Scientist: The starting design is a 73-residue minibinder against a bacterial target, redox-active disulfide protein 2.

Target: MVIQVMGGGCSKCETLLENVKEAVAHTGKTAEIQYVTDFAIIAGKGIMSTPALVIDGKVVSSGRVLKTKEIESLLG

Starting binder: SDEDDDAAEKKERLFNELLAKYNAVKAAKRRGASPERLRELKRELEEALDEFAEVNPRMARAARRVIEELLRN

Modelled complex:
């Protein structure tokens, strides 16, 4: 499972990244966590608002800082 | 408090505006918008890039390469 947090390097993006790390640890799932700031990659996915959360190439959230519990639900 | 959050918030806002303008040009090209409409949207995209470059010149330089490709095609 590859989980990507995408954004322009803002504090909201870092908060989302921390929540993802907590959710992965909490669920015990094996996941690679990536922090993506490359404009070409983000724009290529049609993301209109950051921070965004991408799981296995699928954009599951954008423009939100998901809470740890919300992310856990997406992982299950 | 977190007054540096205002600067970070501006960077995020300008980044998101750049994304929106980029996607607007991409969508207009896909649907075959008029040359006049495309020219207007491309101008707005260039303006958004210039604004973003003032707050994040490194990322703006990288984004310019992608944006120039969109404008060329």
């Amino acid at each position: 499972m590859v989980i990507q947090v995408m954004g322009g390097g803002c504090s909201k993006c870092e908060t989302l990244l921390e929540n993802v790390k907590e959710a992965v640890a909490h669920t015990g799932k094996t996941a690679e966590i990536q922090y993506v700031t490359d404009f070409a990659i983000i724009a290529g996915k049609g993301i209109m608002s950051t921070p965004a959360l991408v799981i296995d190439g699928k954009v599951v959230s954008s423009g939100r800082v998901l809470k740890t519990k919300e992310i856990e639900s997406l992982l299950g | 408090s977190d007054e540096d959050d205002d600067a970070a918030e501006k960077k995020e806002r300008l980044f998101n505006e750049l994304l929106a303008k980029y996607n607007a040009v991409k969508a207009a090209k896909r649907r075959g918008a008029s040359p006049e409409r495309l020219r207007e949207l491309k101008r707005e995209l260039e303006e958004a890039l210039d604004e973003f470059a003032e707050v994040n010149p490194r990322m703006a330089r990288a984004a310019r390469r992608v944006i120039e490709e969109l404008l060329r095609n």

How does it sit?

Colleague: All structures and binding effects here are computed predictions, not measurements. Binder helix 1 supplies most of the interface. Its F15, L18, L19 and Y22 gather around target F39, with some also reaching target I42, A43 or M48. Binder E12 forms a salt bridge with target K12, while binder N16 and N23 hydrogen-bond to target T50 and I47, respectively. From helix 3, binder M59 meets target G8, binder V66 meets target A40, and binder A63 and I67 meet target F39. Each variant is made from, and compared with, the best design so far, the parent sequence.

Scientist: What does Y22F do, where the tyrosine rests against target F39 and A43?

Colleague: It is predicted to be neutral, so the parent sequence stays. Phenylalanine keeps both contacts, suggesting that the hydroxyl adds little.

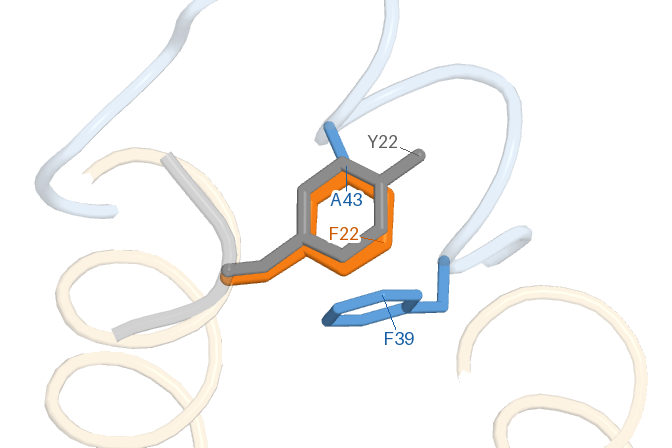
Y22F beside target F39 and A43, with the old side chain gray, the new one orange and target residues blue. Throughout, dashed lines are the polar contacts of just the one model drawn; the text follows the consensus of the predictions, so the two can differ.

Scientist: And L19F+A20L? Binder L19 nestles among target F39, I42, A43 and M48, while binder A20 only grazes that methionine.

Colleague: The pair is predicted to be strongly deleterious. No reliable placement on the target emerges. A rigid ring may crowd the leucine's space, but the mutations cannot be separated.

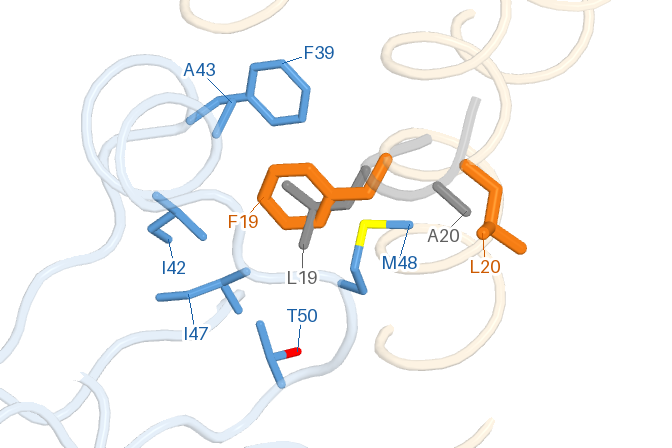
L19F+A20L with target F39, I42, A43, I47, M48 and T50.

Scientist: E17R reverses a charge at a helix 1 position with no lasting target contact. What follows?

Colleague: It scores about level with the parent sequence and is not kept. Arginine does not engage the target either, which probably explains the indifference.

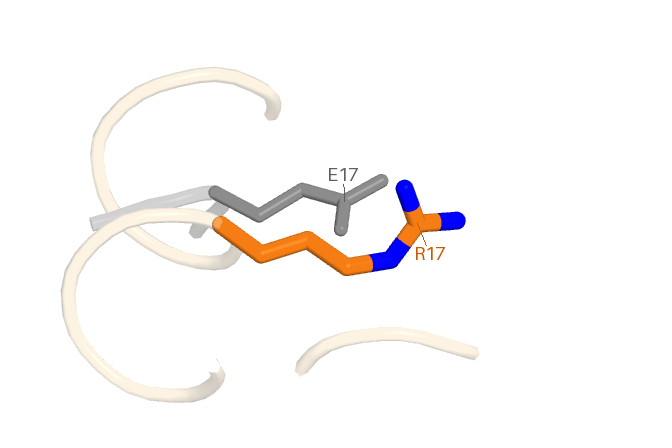
E17R, with no target residue near enough to draw.

Scientist: What about D6S+N23L? Binder D6 lies off the interface, while binder N23 touches target M48 and hydrogen-bonds to the backbone of target I47.

Colleague: This variant is predicted to be beneficial and becomes the parent sequence. Binder S6 stays off the interface. The leucine gives up the hydrogen bond but lies against target A43, G46 and M48. Covering that largely nonpolar patch is the likelier source of the gain, though both mutations came together.

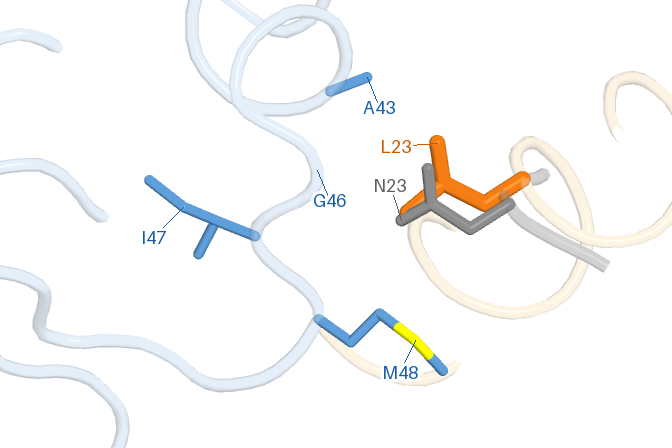
N23L with target A43, G46, I47 and M48.

Scientist: L23M+A63I changes that leucine and the helix 3 alanine touching target F39. How does it fare?

Colleague: It scores below the parent sequence. Methionine keeps target A43 and M48 but misses target G46. The new isoleucine meets target F39, while binder I67 loses it. Either loss might contribute.

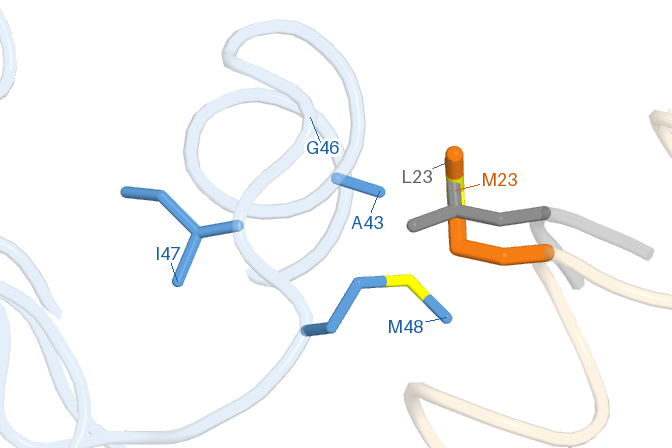
L23M with target A43, G46, I47 and M48.

Scientist: A20M+A63F enlarges the alanines beside target M48 and F39, respectively. What is the prediction?

Colleague: It is predicted to be very harmful. Methionine reaches target M48 and phenylalanine touches target F39, so the contacts alone do not explain it. One or both side chains may be too bulky.

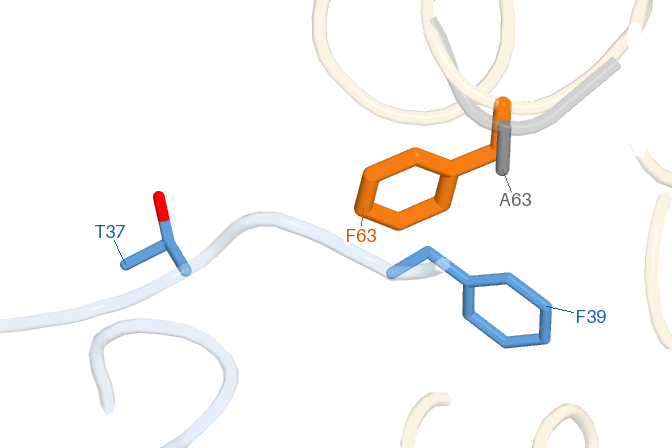
A63F with target T37 and F39.

Scientist: Consider N16Q+L19Y. Binder N16 touches target S49 and hydrogen-bonds to the backbone and side chain of target T50; binder L19 occupies the patch between target F39 and M48.

Colleague: The combination is predicted to be deleterious, and the binder shifts. Glutamine merely brushes target G8 and T50, without hydrogen bonds. Tyrosine leaves target M48 and bonds to the backbone of target I47. Helix 3 gains contacts with target D38 and F39, but the salt bridge to target K12 disappears, binder F15 loses target T50, and binder L23 loses target G46. The longer side chains may push helix 1 out of position.

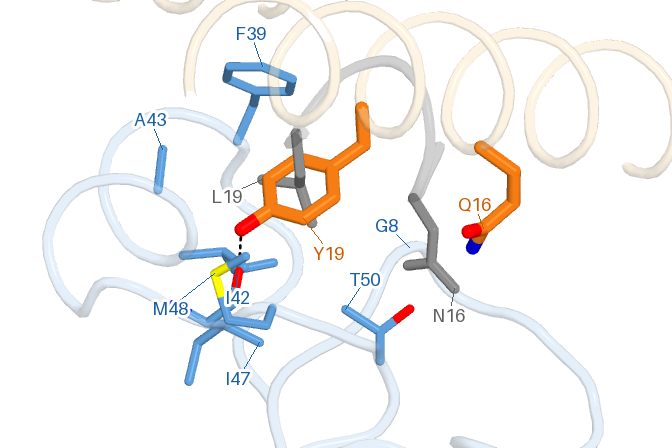
N16Q+L19Y with target G8, F39, I42, A43, I47, M48 and T50.

Scientist: What happens with L23N+A24L? Binder L23 covers target A43, G46 and M48, and binder A24 has no persistent partner.

Colleague: This scores below the parent sequence. Asparagine regains its bond to target I47 but loses target A43 and G46, and binder L24 finds no partner. That fits a preference for leucine at binder position 23, without isolating it.

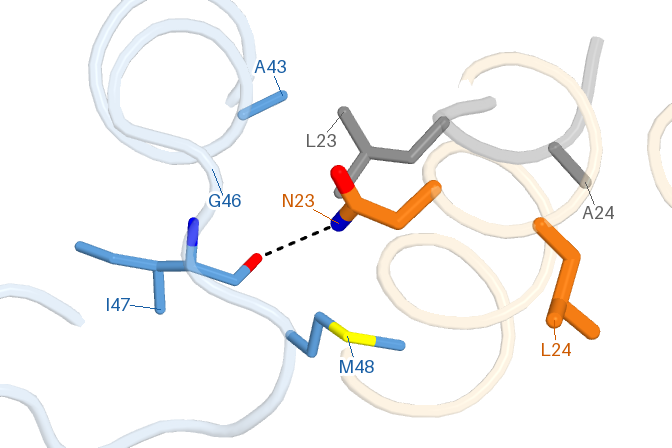
L23N+A24L with target A43, G46, I47 and M48.

Scientist: And E12W+F15S? Binder E12 touches target C10 and pairs with target K12, while binder F15 spans target G7, G8, F39, I42 and T50.

Colleague: These are predicted to be strongly harmful together. Tryptophan touches target K12 and T50 and bonds to the latter's backbone, but the salt bridge goes, and serine holds none of the ring's contacts. Glycines leave room for a ring to approach the target backbone, so removing it plausibly leaves a hollow.

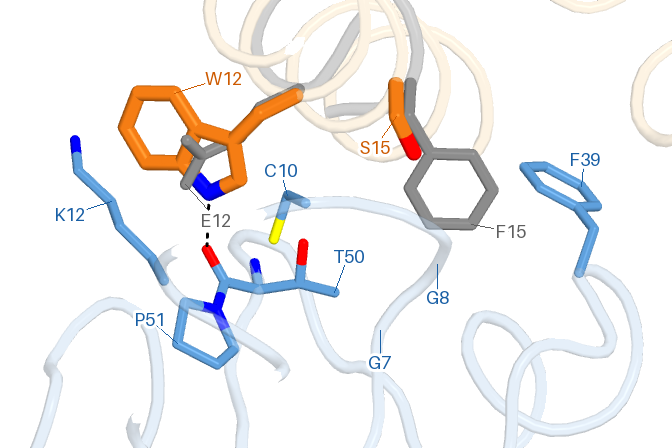
E12W+F15S with target G7, G8, C10, K12, F39, T50 and P51.

Scientist: E12S+N16F replaces the polar partners of target K12 and T50. Where does it land?

Colleague: It scores far below the parent sequence, and its bound arrangement is uncertain. Serine cannot form the salt bridge, and a phenyl ring cannot replace the hydrogen bonds, so the binder may lose interactions that orient it.

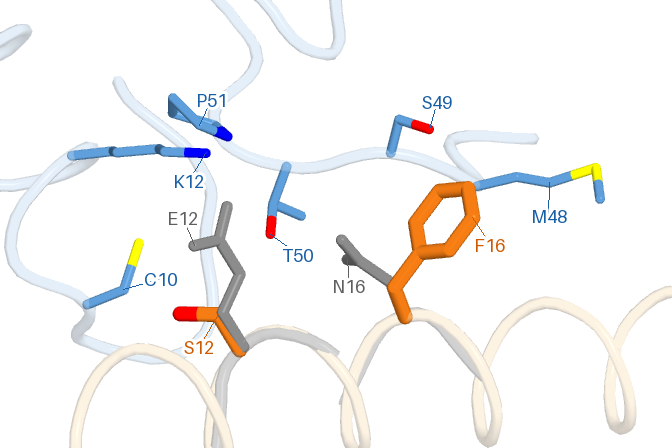
E12S+N16F laid onto the parent sequence's pose, with target C10, K12, M48, S49, T50 and P51.

Scientist: How about L18I+A20F, where the leucine touches target F39 and the alanine skims target M48?

Colleague: The variant is predicted to be harmful. Isoleucine retains target F39 and phenylalanine gains fuller contact with target M48, so the contacts give no clear cause. Both replacements favor helices less than the originals, which might matter.

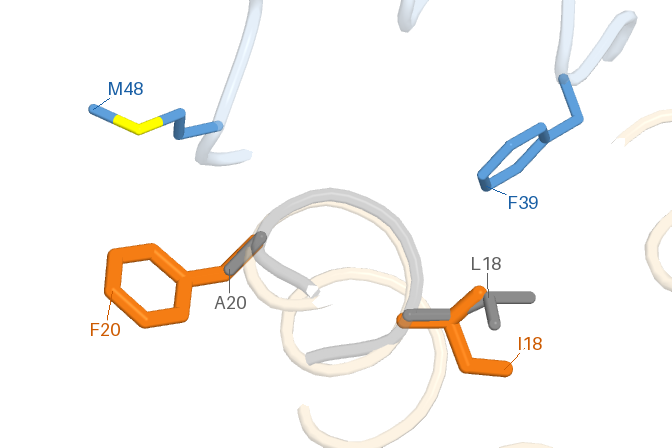
L18I+A20F with target F39 and M48.

Scientist: What does N16D do alone, at the asparagine touching target S49 and bonded to target T50?

Colleague: It is predicted to be helpful and joins the parent sequence. Aspartate preserves those interactions and fits more closely against target T50. It is nearly the same size as asparagine, and its charged carboxylate may accept hydrogen bonds more strongly from the backbone NH and threonine hydroxyl.

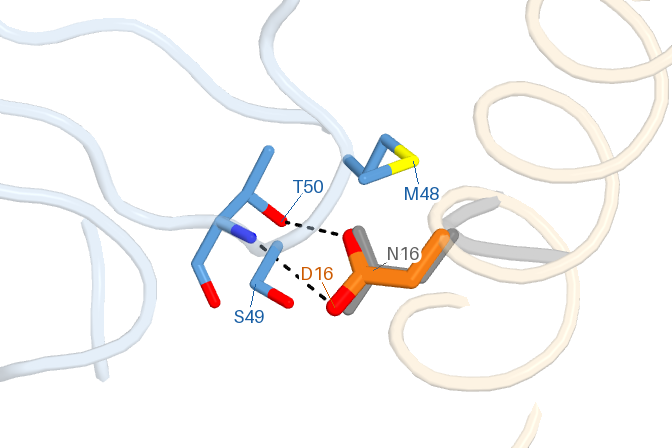
N16D with target M48, S49 and T50.

Scientist: D16N+L23N changes that aspartate and the leucine, which now touches target G46 and M48. What results?

Colleague: The variant scores far below the parent sequence. Binder N16 keeps the hydrogen bonds but fits target T50 less closely, and binder N23 trades target G46 for the bond to target I47. Binder F15 also loses target G7, and binder M59 loses target T37. The drop is consistent with undoing both earlier gains.

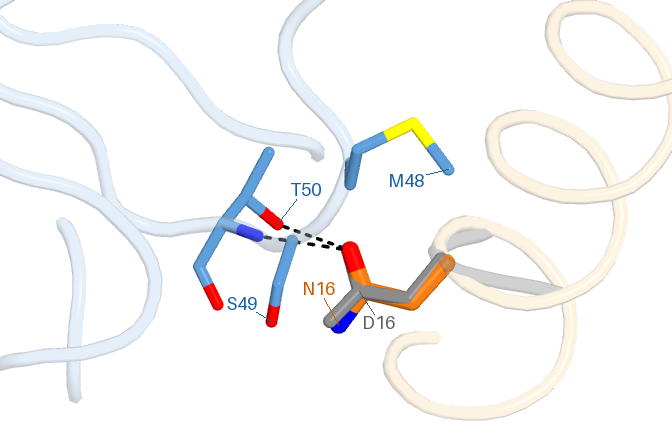
D16N with target M48, S49 and T50.

Scientist: And L23Y+I67E, changing the same leucine and a helix 3 isoleucine against target F39?

Colleague: This is predicted to be highly deleterious. Tyrosine touches target A43, G46 and M48 and bonds to the backbones of target A43, G46 and I47. Glutamate makes no lasting contact, though binder V66 picks up target F39. A charge near this nonpolar patch may be costly, or the tyrosine may fit poorly despite its bonds.

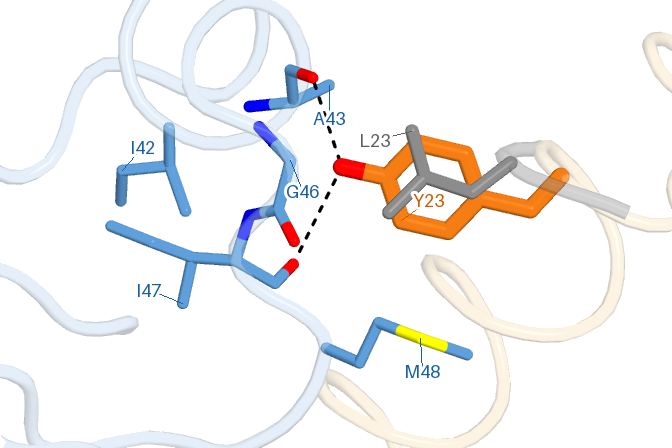
L23Y with target I42, A43, G46, I47 and M48.

Scientist: What about E12H, at the glutamate touching target C10 and salt-bridged to target K12?

Colleague: It is predicted to be neutral, and glutamate stays. Histidine keeps target C10, touches target T50 and bonds to its backbone. The salt bridge therefore seems replaceable, perhaps because the new contacts compensate.

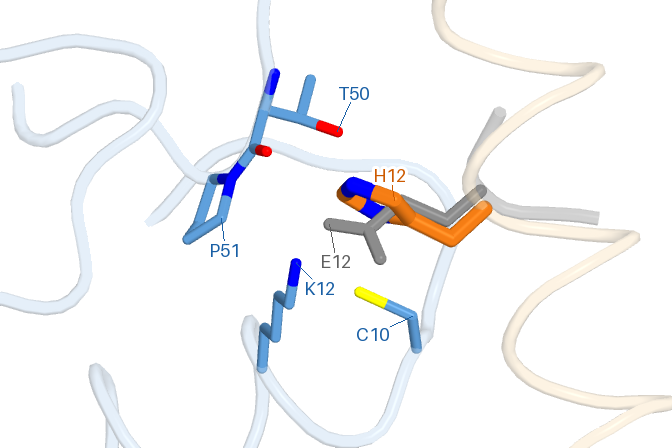
E12H with target C10, K12, T50 and P51.

Scientist: In K11R+A63I, the helix 1 lysine has no stable target contact and the alanine touches target F39. How does that compare?

Colleague: It scores above the parent sequence, and both mutations carry forward. Arginine stays off the interface. Isoleucine meets target F39, while binder I67 loses that contact and binder M59 loses target T37. Isoleucine may cover the ring better than alanine, although arginine could contribute too. The earlier drop with L23M+A63I may thus reflect the methionine or the different parent sequence.

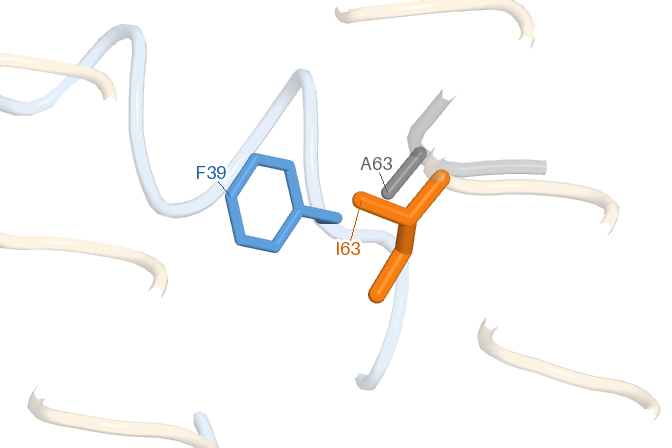
A63I with target F39.

Scientist: What of L19Y+L23Q? Both leucines touch target A43 and M48; the first also reaches target F39 and I42, the second target G46.

Colleague: The pair is predicted to be severely harmful, leaving no dependable picture of the complex. Burying polar groups on this nonpolar surface is probably costly, and tyrosine may also be too large.

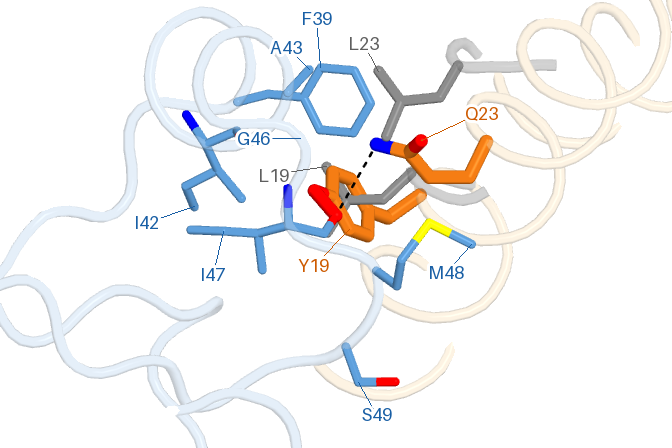
L19Y+L23Q with target F39, I42, A43, G46, I47, M48 and S49.

Scientist: And F15W+I63E? The phenylalanine lies across target G7, G8, F39, I42 and T50, and the isoleucine against target F39.

Colleague: It scores far below the parent sequence. Both replacements keep those partners, and binder I67 regains target F39, but binder D16 fits target T50 less closely and binder L19 loses target M48. The larger ring may displace helix 1, and a carboxylate probably suits target F39 poorly.

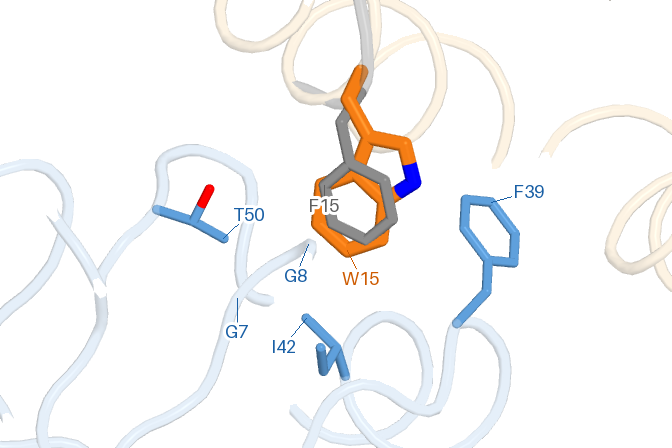
F15W with target G7, G8, F39, I42 and T50.

Scientist: Which design is best overall?

Colleague: The one carrying D6S+K11R+N16D+N23L+A63I. It scores far above the starting design, and its interface is predicted with confidence.

Its sequence is: SDEDDSAAEKRERLFDELLAKYLAVKAAKRRGASPERLRELKRELEEALDEFAEVNPRMARAIRRVIEELLRN

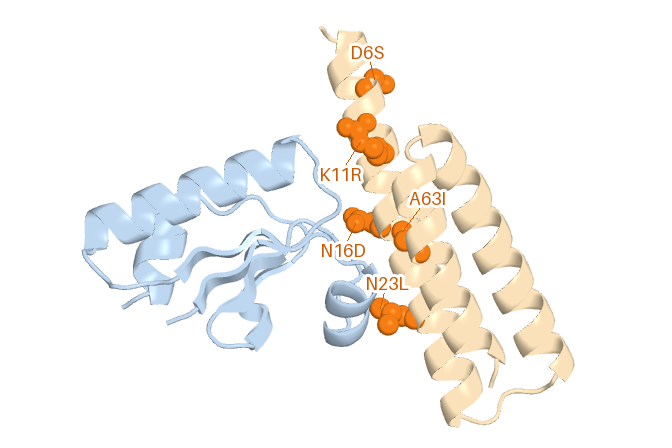
The final complex, with the target pale blue, the binder pale orange and side chains that differ from the start as orange spheres.

Scientist: So what does this target want from a binder?

Colleague: The predictions favor a closely fitted nonpolar face around target F39, I42, A43 and M48. On the binder, that means phenylalanine at 15, leucines at 18, 19 and 23, and tyrosine or phenylalanine at 22, supported by isoleucine at 63 and valine at 66. Beside this face, they favor a short hydrogen-bond acceptor for target T50, with aspartate at binder position 16 the only gain isolated by a single mutation. Binder position 12 accepts glutamate or histidine.

They disfavor variants with aromatic rings at binder position 19, larger residues at 20, polar residues at 23, serine or tryptophan at 15, glutamine or phenylalanine at 16, phenylalanine at 63, or glutamate at 63 or 67, though all these warnings come from paired mutations. Matching size and polarity appears to matter more for predicted binding than simply adding contacts.